The target was a glutaredoxin family protein.

Target sequence: MKERMETTKVPGENKKHRVLMYAISTCPWCKKAKKFLIDNNIEYEYIDIDLCDEEDQQKIRKDILMRGRQLIYPMIIIDEKIYSNPHEDELMAALES

Starting nanobody, numbered sequentially along its chain: EVQLVESGGGVVQPGGSLRLSCAASGFTVSKNDMYWYRQAAGIERELIASIKKNGKIFYVDSVKGRFTISRDNSENTMYLQMNSLRAEDTGLYYCTAVIASDTENGYVFKDYWGQGTLVTVSS

All structures and changes in binding were predicted by computation, and none was measured experimentally.

In terms of predicted binding, G106→A/V108→I made the binder inferior to the starting design, which remained the reference. In the binder's CDR3 loop, G106 had grazed target W29, I72, Y73 and N85, while V108 had rested against target I72. The mutant could not be placed reliably on the target, and the effects of its two mutations could not be separated.

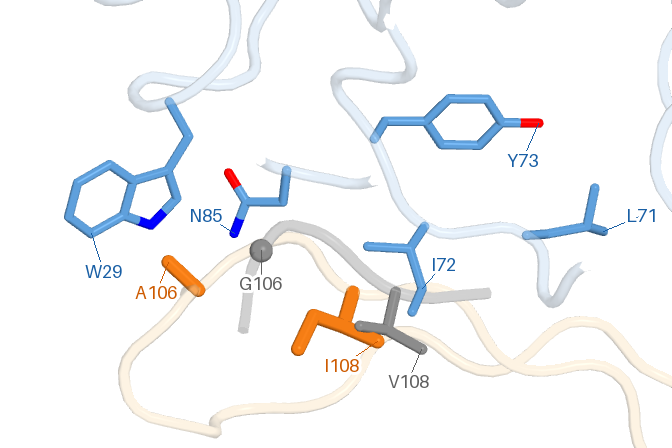
G106→A/V108→I near target W29, I72, Y73 and N85, with old side chains in gray, new ones in orange and target residues in blue. Each close-up shows one of several predicted models, with close polar atoms joined by dashes; the text goes by what most predictions agree on, which may be fewer bonds.

For this binder, D102→V/Y107→F was predicted to hinder binding. In CDR3, D102 had lain against target W29, while Y107 had contacted target I24, C27, W29 and Y73 and formed a backbone hydrogen bond with Y73. Both mutations removed polar groups, but without a dependable model of the complex, the cause of the loss was unclear.

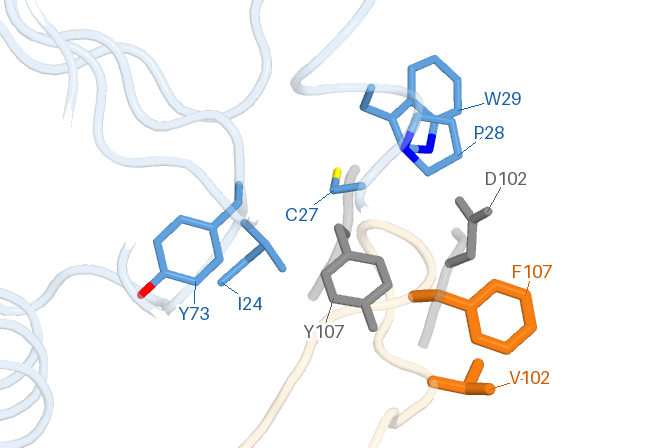
D102→V/Y107→F overlaid on the reference pose, with target I24, C27, W29 and Y73.

Against the target, the D102→L/F109→V mutant was predicted to perform far better and became the reference. L102 reached target P28 as well as W29, a nonpolar patch that plausibly suited leucine better than aspartate. V109 gave up target I24 but retained contact with L71 and Y73 and the backbone hydrogen bond to L71. Neither mutation could be credited alone.

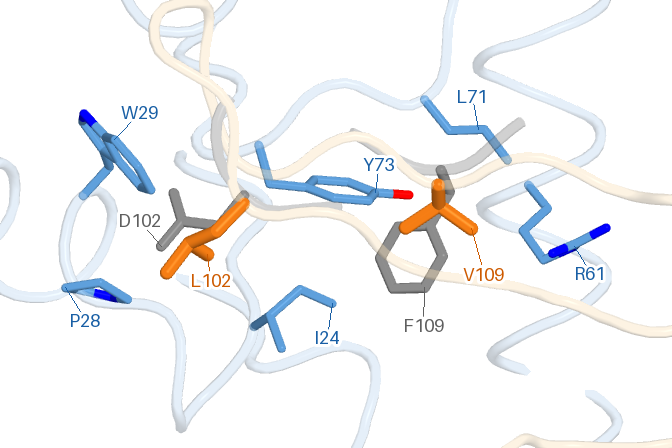
D102→L/F109→V with target I24, P28, W29, L71 and Y73.

K52→S made the binder inferior to the reference in modelled binding. This CDR2 lysine had formed a salt bridge with target E54 and a hydrogen bond with Q57. The short, uncharged serine made no lasting contact, and binder L47 and S50 also lost their hold on target E54, suggesting that the lysine anchored its neighbors to this helix.

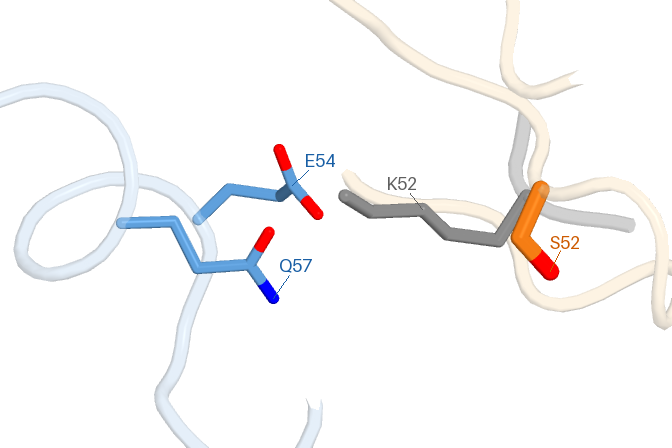
K52→S with target E54 and Q57.

Y107→W/V109→F was computed to hinder binding severely. Both CDR3 positions had been hydrogen-bonded to the target backbone, Y107 at Y73 and V109 at L71, and the mutant had no well-defined binding mode. Larger rings may have crowded this close pairing, although the starting design had accommodated F109.

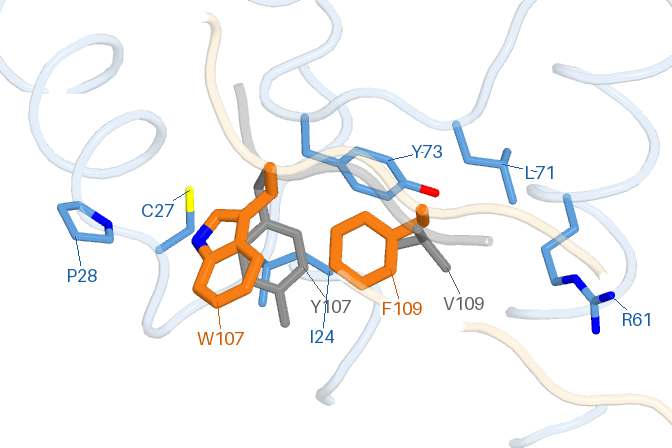
Y107→W/V109→F with target I24, C27, L71 and Y73.

The T103→F/E104→W mutant performed far worse than the reference in the predictions. In CDR3, T103 had only brushed target W29, and E104 had done the same at target W29 and N85. The mutant's placement was uncertain, and these faint contacts did not explain so large a loss. Two bulky aromatics may have altered the loop's shape.

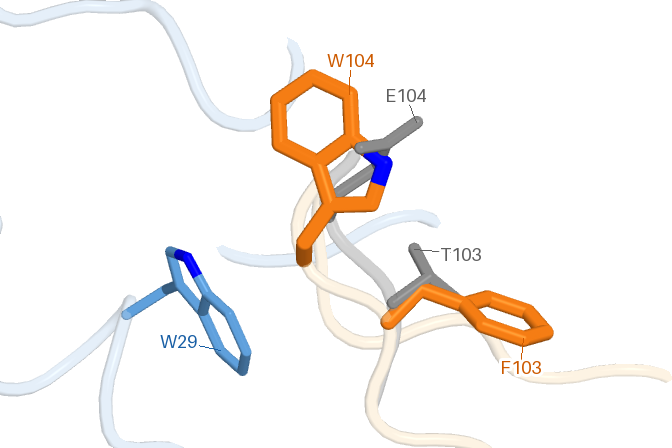
T103→F/E104→W beside target W29.

In terms of expected binding, N105→G left the binder on par with the reference and was not retained. Glycine preserved the backbone hydrogen bond from this CDR3 position to target N85, which suggested that the asparagine side chain contributed little.

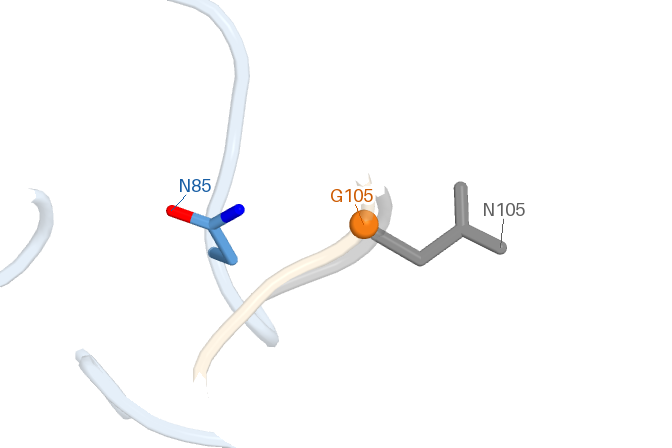
N105→G beside target N85.

For this binder, L102→K/D111→Y greatly hindered predicted binding. L102 had covered target P28 and W29, and D111, also in CDR3, had formed a salt bridge with target R61. No reliable complex emerged. Placing a charge by the nonpolar patch and removing the arginine's acidic partner were both plausible causes.

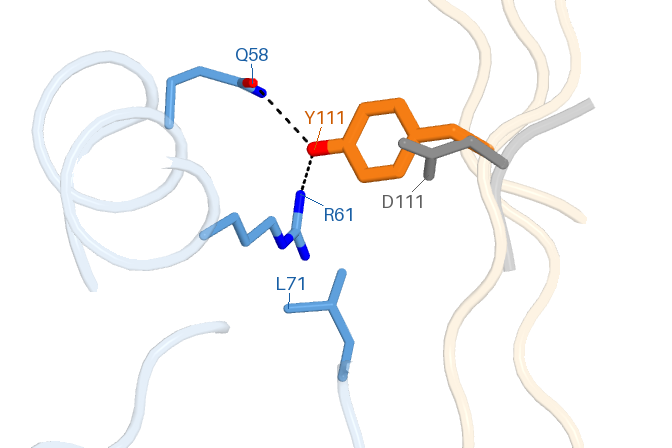
D111→Y with target Q58, R61 and L71.

Against the target, the T103→V/D111→R mutant was expected to perform far worse than the reference. Its position on the target was unresolved. T103 had made only glancing contact with target W29, whereas D111 had paired with target R61. Repulsion between the two arginines was a reasonable explanation, though the charge reversal was not tested alone.

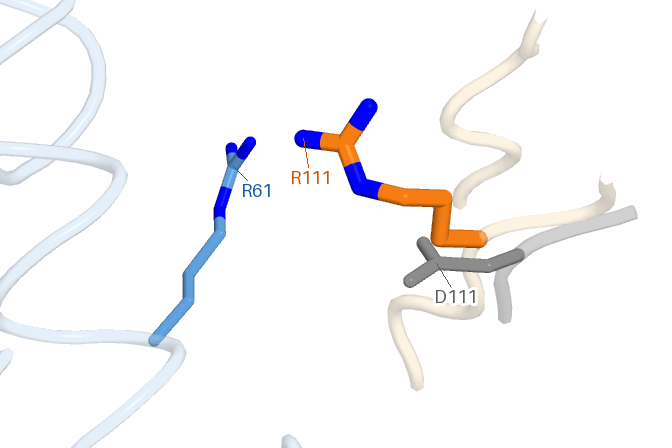
D111→R beside target R61.

V109→Y made the binder inferior to the reference in computed binding. Tyrosine kept the backbone hydrogen bond to target L71 and the contacts with L71 and Y73, and it additionally reached target I24. The contacts therefore did not explain the loss, but a compact side chain may have fitted more easily beside the paired backbones.

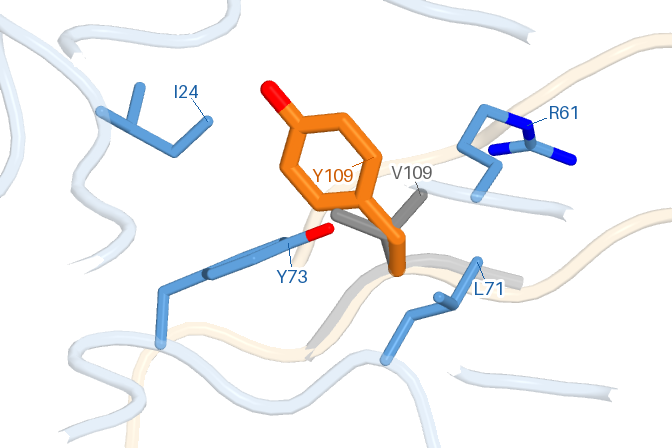
V109→Y with target I24, L71 and Y73.

N32→H/F58→Y was predicted to be binding-neutral, and the reference was unchanged. Position 32 in CDR1 had no persistent contact with the target as either residue. In CDR2, tyrosine lay against target E54 just as phenylalanine had, consistent with either ring serving there.

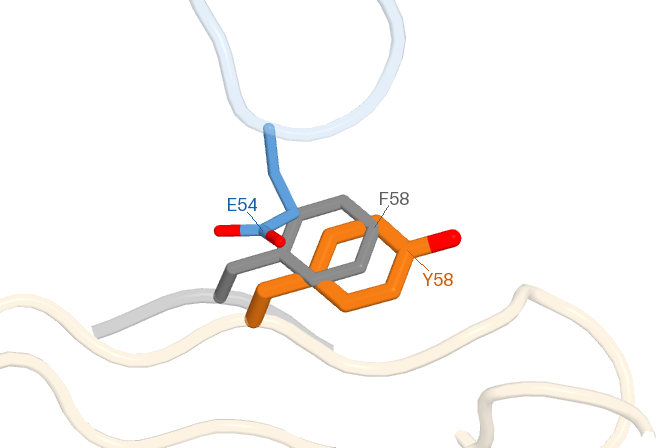
F58→Y beside target E54.

The S50→T/G106→E mutant was modelled as performing far worse than the reference. S50 in CDR2 had hydrogen-bonded to target E54, and G106 had sat near target W29, I72, Y73 and N85. The mutant could not be positioned with confidence. Glutamate may have been too large for the glycine site, although the added methyl group at position 50 could also have interfered.

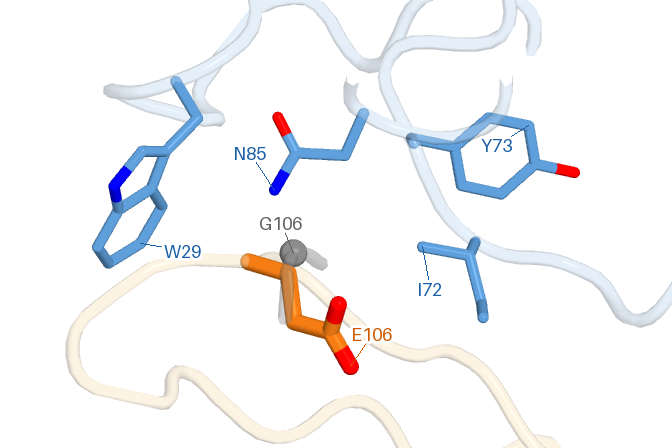
G106→E with target W29, I72, Y73 and N85.

In terms of predicted binding, F58→Y/G106→V made the binder far inferior to the reference. No trustworthy arrangement of the complex was obtained. Because F58→Y had been tolerated alongside N32→H, G106→V was the likelier cause. A branched side chain may have clashed with nearby target W29 or Y73, or prevented a backbone conformation available to glycine.

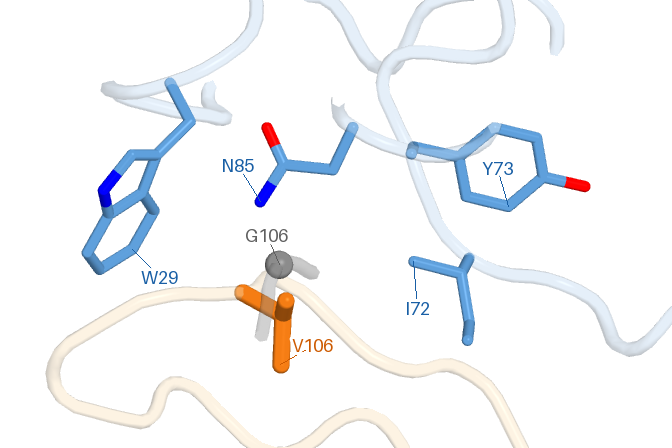
G106→V with target W29, I72, Y73 and N85.

For this binder, F58→Y/D111→E was predicted to help binding, and both mutations entered the reference. Y58 stayed against target E54 and added a hydrogen bond to E55. The longer E111 kept the salt bridge to target R61 and also lay against that residue, while binder Y35 in CDR1 gained a hydrogen bond to it. The earlier neutral mutant containing F58→Y pointed toward the glutamate, without isolating its effect.

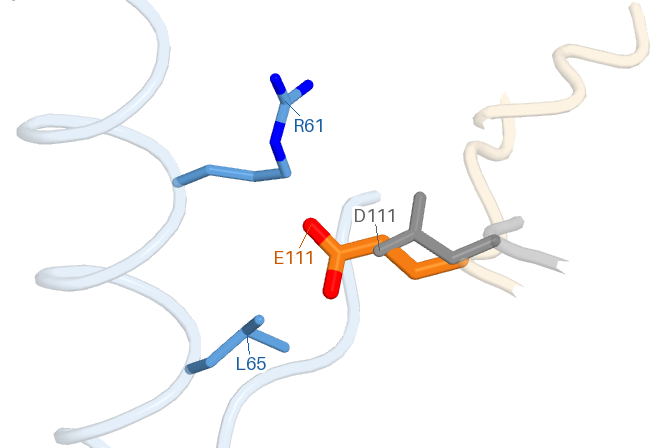
D111→E with target R61 and L65.

Against the target, the V98→A mutant performed far better in the predictions and became the reference. V98, at the base of CDR3, had only skimmed target R61, and alanine made no stable contact. Binder E111, however, gained contact with target L71. The smaller residue may have let the loop settle closer, since its own contacts did not account for the gain.

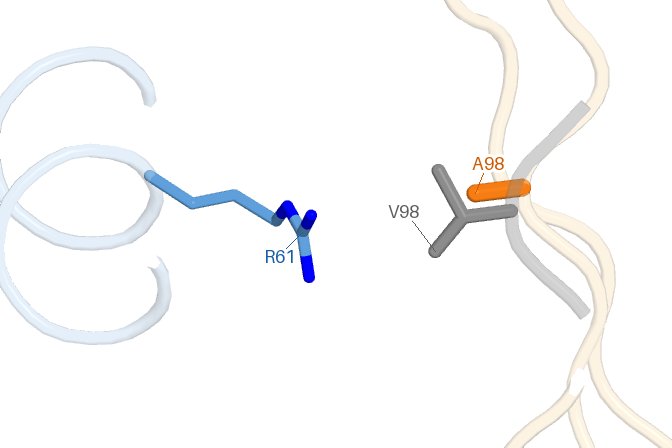
V98→A beside target R61.

Y35→S/Y58→F made the binder inferior to the reference in expected binding. S35 lost the hydrogen bond to target R61 and made only marginal contact with target E54. Position 58 rested against target E54 and E55 with either ring, so the loss more probably arose from shortening residue 35.

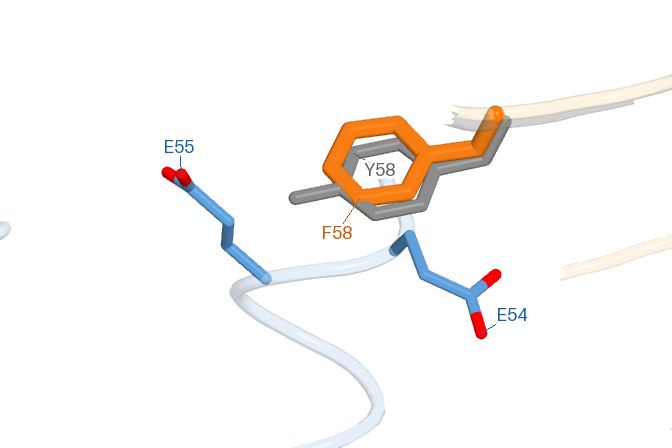
Y58→F with target E54 and E55.

E104→F/V108→W was computed to hinder binding. Like the glutamate before it, F104 scarcely met target W29 and N85, while W108 kept the contact with target I72 and extended to Q70. The broader contact did not explain the decline, which could have come from either aromatic residue.

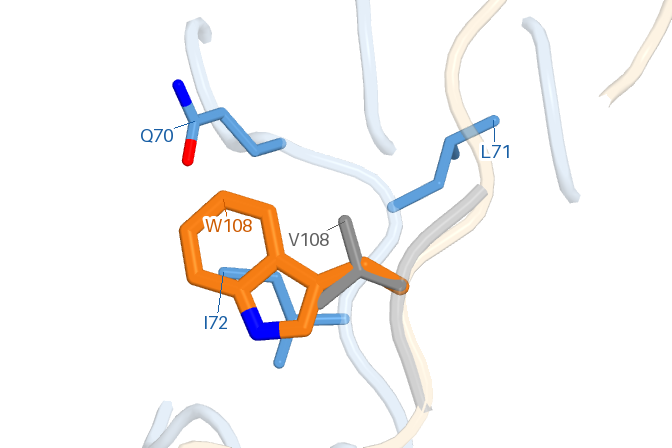
V108→W with target Q70, L71 and I72.

The K52→L/G106→A mutant was predicted to perform far worse than the reference. It yielded no credible bound structure. Leucine could not reproduce the lysine's polar bonds to target E54 and Q57, and alanine added a methyl group near target W29 and Y73. Both positions had figured in earlier losses, and both may have contributed here.

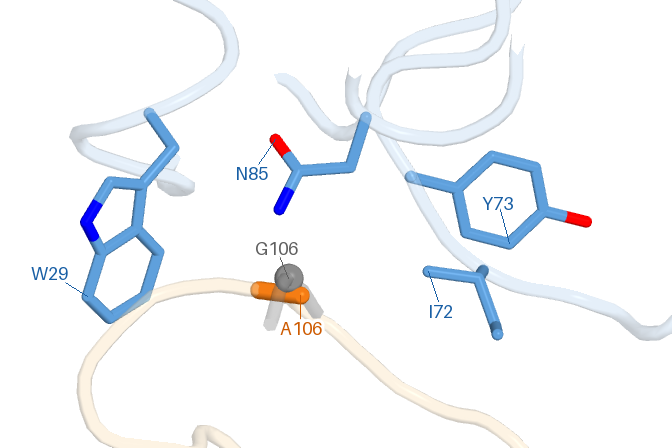
G106→A with target W29, I72, Y73 and N85.

In terms of modelled binding, L102→F/V109→S made the binder inferior to the reference. F102 contacted target P28 and W29, where L102 in this reference had engaged only P28. S109 kept its backbone bond and contact with target L71 but lost Y73. Binder T103 also lost a backbone hydrogen bond to target W29, and binder E111 lost contact with target L71, suggesting that one or both mutations had shifted the loop.

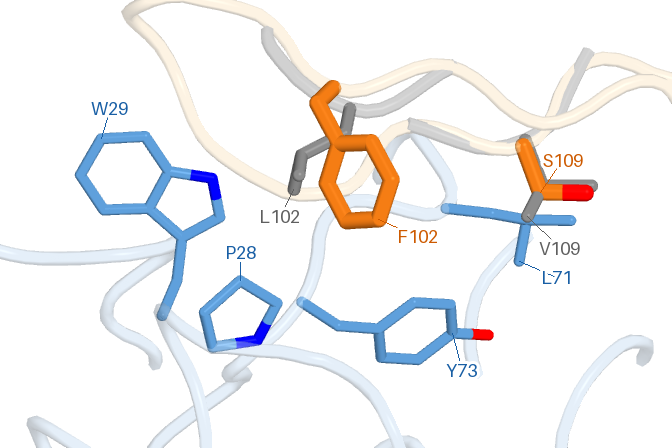
L102→F/V109→S with target P28, W29, L71 and Y73.

The best design overall carried F58→Y/V98→A/D102→L/F109→V/D111→E. It was predicted to bind far better than the starting design, and its interface was modelled with confidence.

Final sequence: EVQLVESGGGVVQPGGSLRLSCAASGFTVSKNDMYWYRQAAGIERELIASIKKNGKIYYVDSVKGRFTISRDNSENTMYLQMNSLRAEDTGLYYCTAAIASLTENGYVVKEYWGQGTLVTVSS

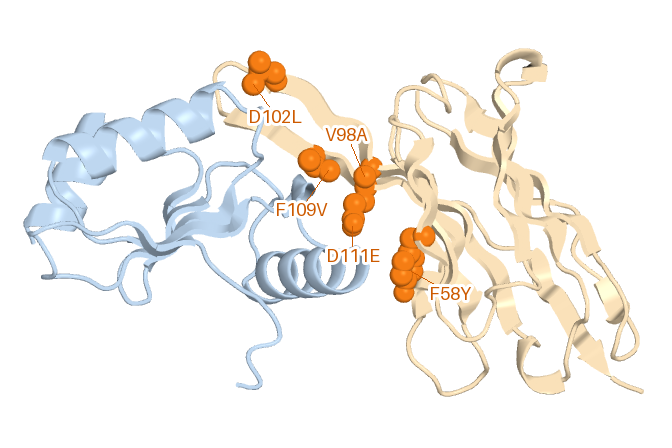
The whole final complex, with the target in pale blue, the binder in pale orange and side chains that differ from the start as orange spheres.

Taken together, the predictions favored a CDR3 that paired its backbone with the target loop at L71 and Y73, through binder positions 109 and 107. The preferred side chains were tyrosine at 107 against target I24, C27 and Y73, valine at 108 against target I72, and a compact nonpolar valine at 109. Leucine at 102 suited the target patch around P28 and W29. Position 105 tolerated the loss of its side chain, and alanine was strongly preferred to valine at 98.

Along the target helix, the predictions favored complementary charges and hydrogen bonds. Binder K52 engaged target E54 and Q57, supported at E54 by binder L47, S50 and an aromatic ring at 58. Target R61 was best served by an acid at binder position 111, glutamate in the best design, together with binder Y35. Framework Y37 and E44 bonded to target Q58 and K62, respectively, but were never varied.

The predictions argued most directly against removing the binder's K52 or placing tyrosine at 109. On the less certain evidence of paired mutations, they also favored keeping glycine at 106, avoiding loss of the acid at 111, and keeping added aromatic bulk out of positions 102 to 104, 107 and 108.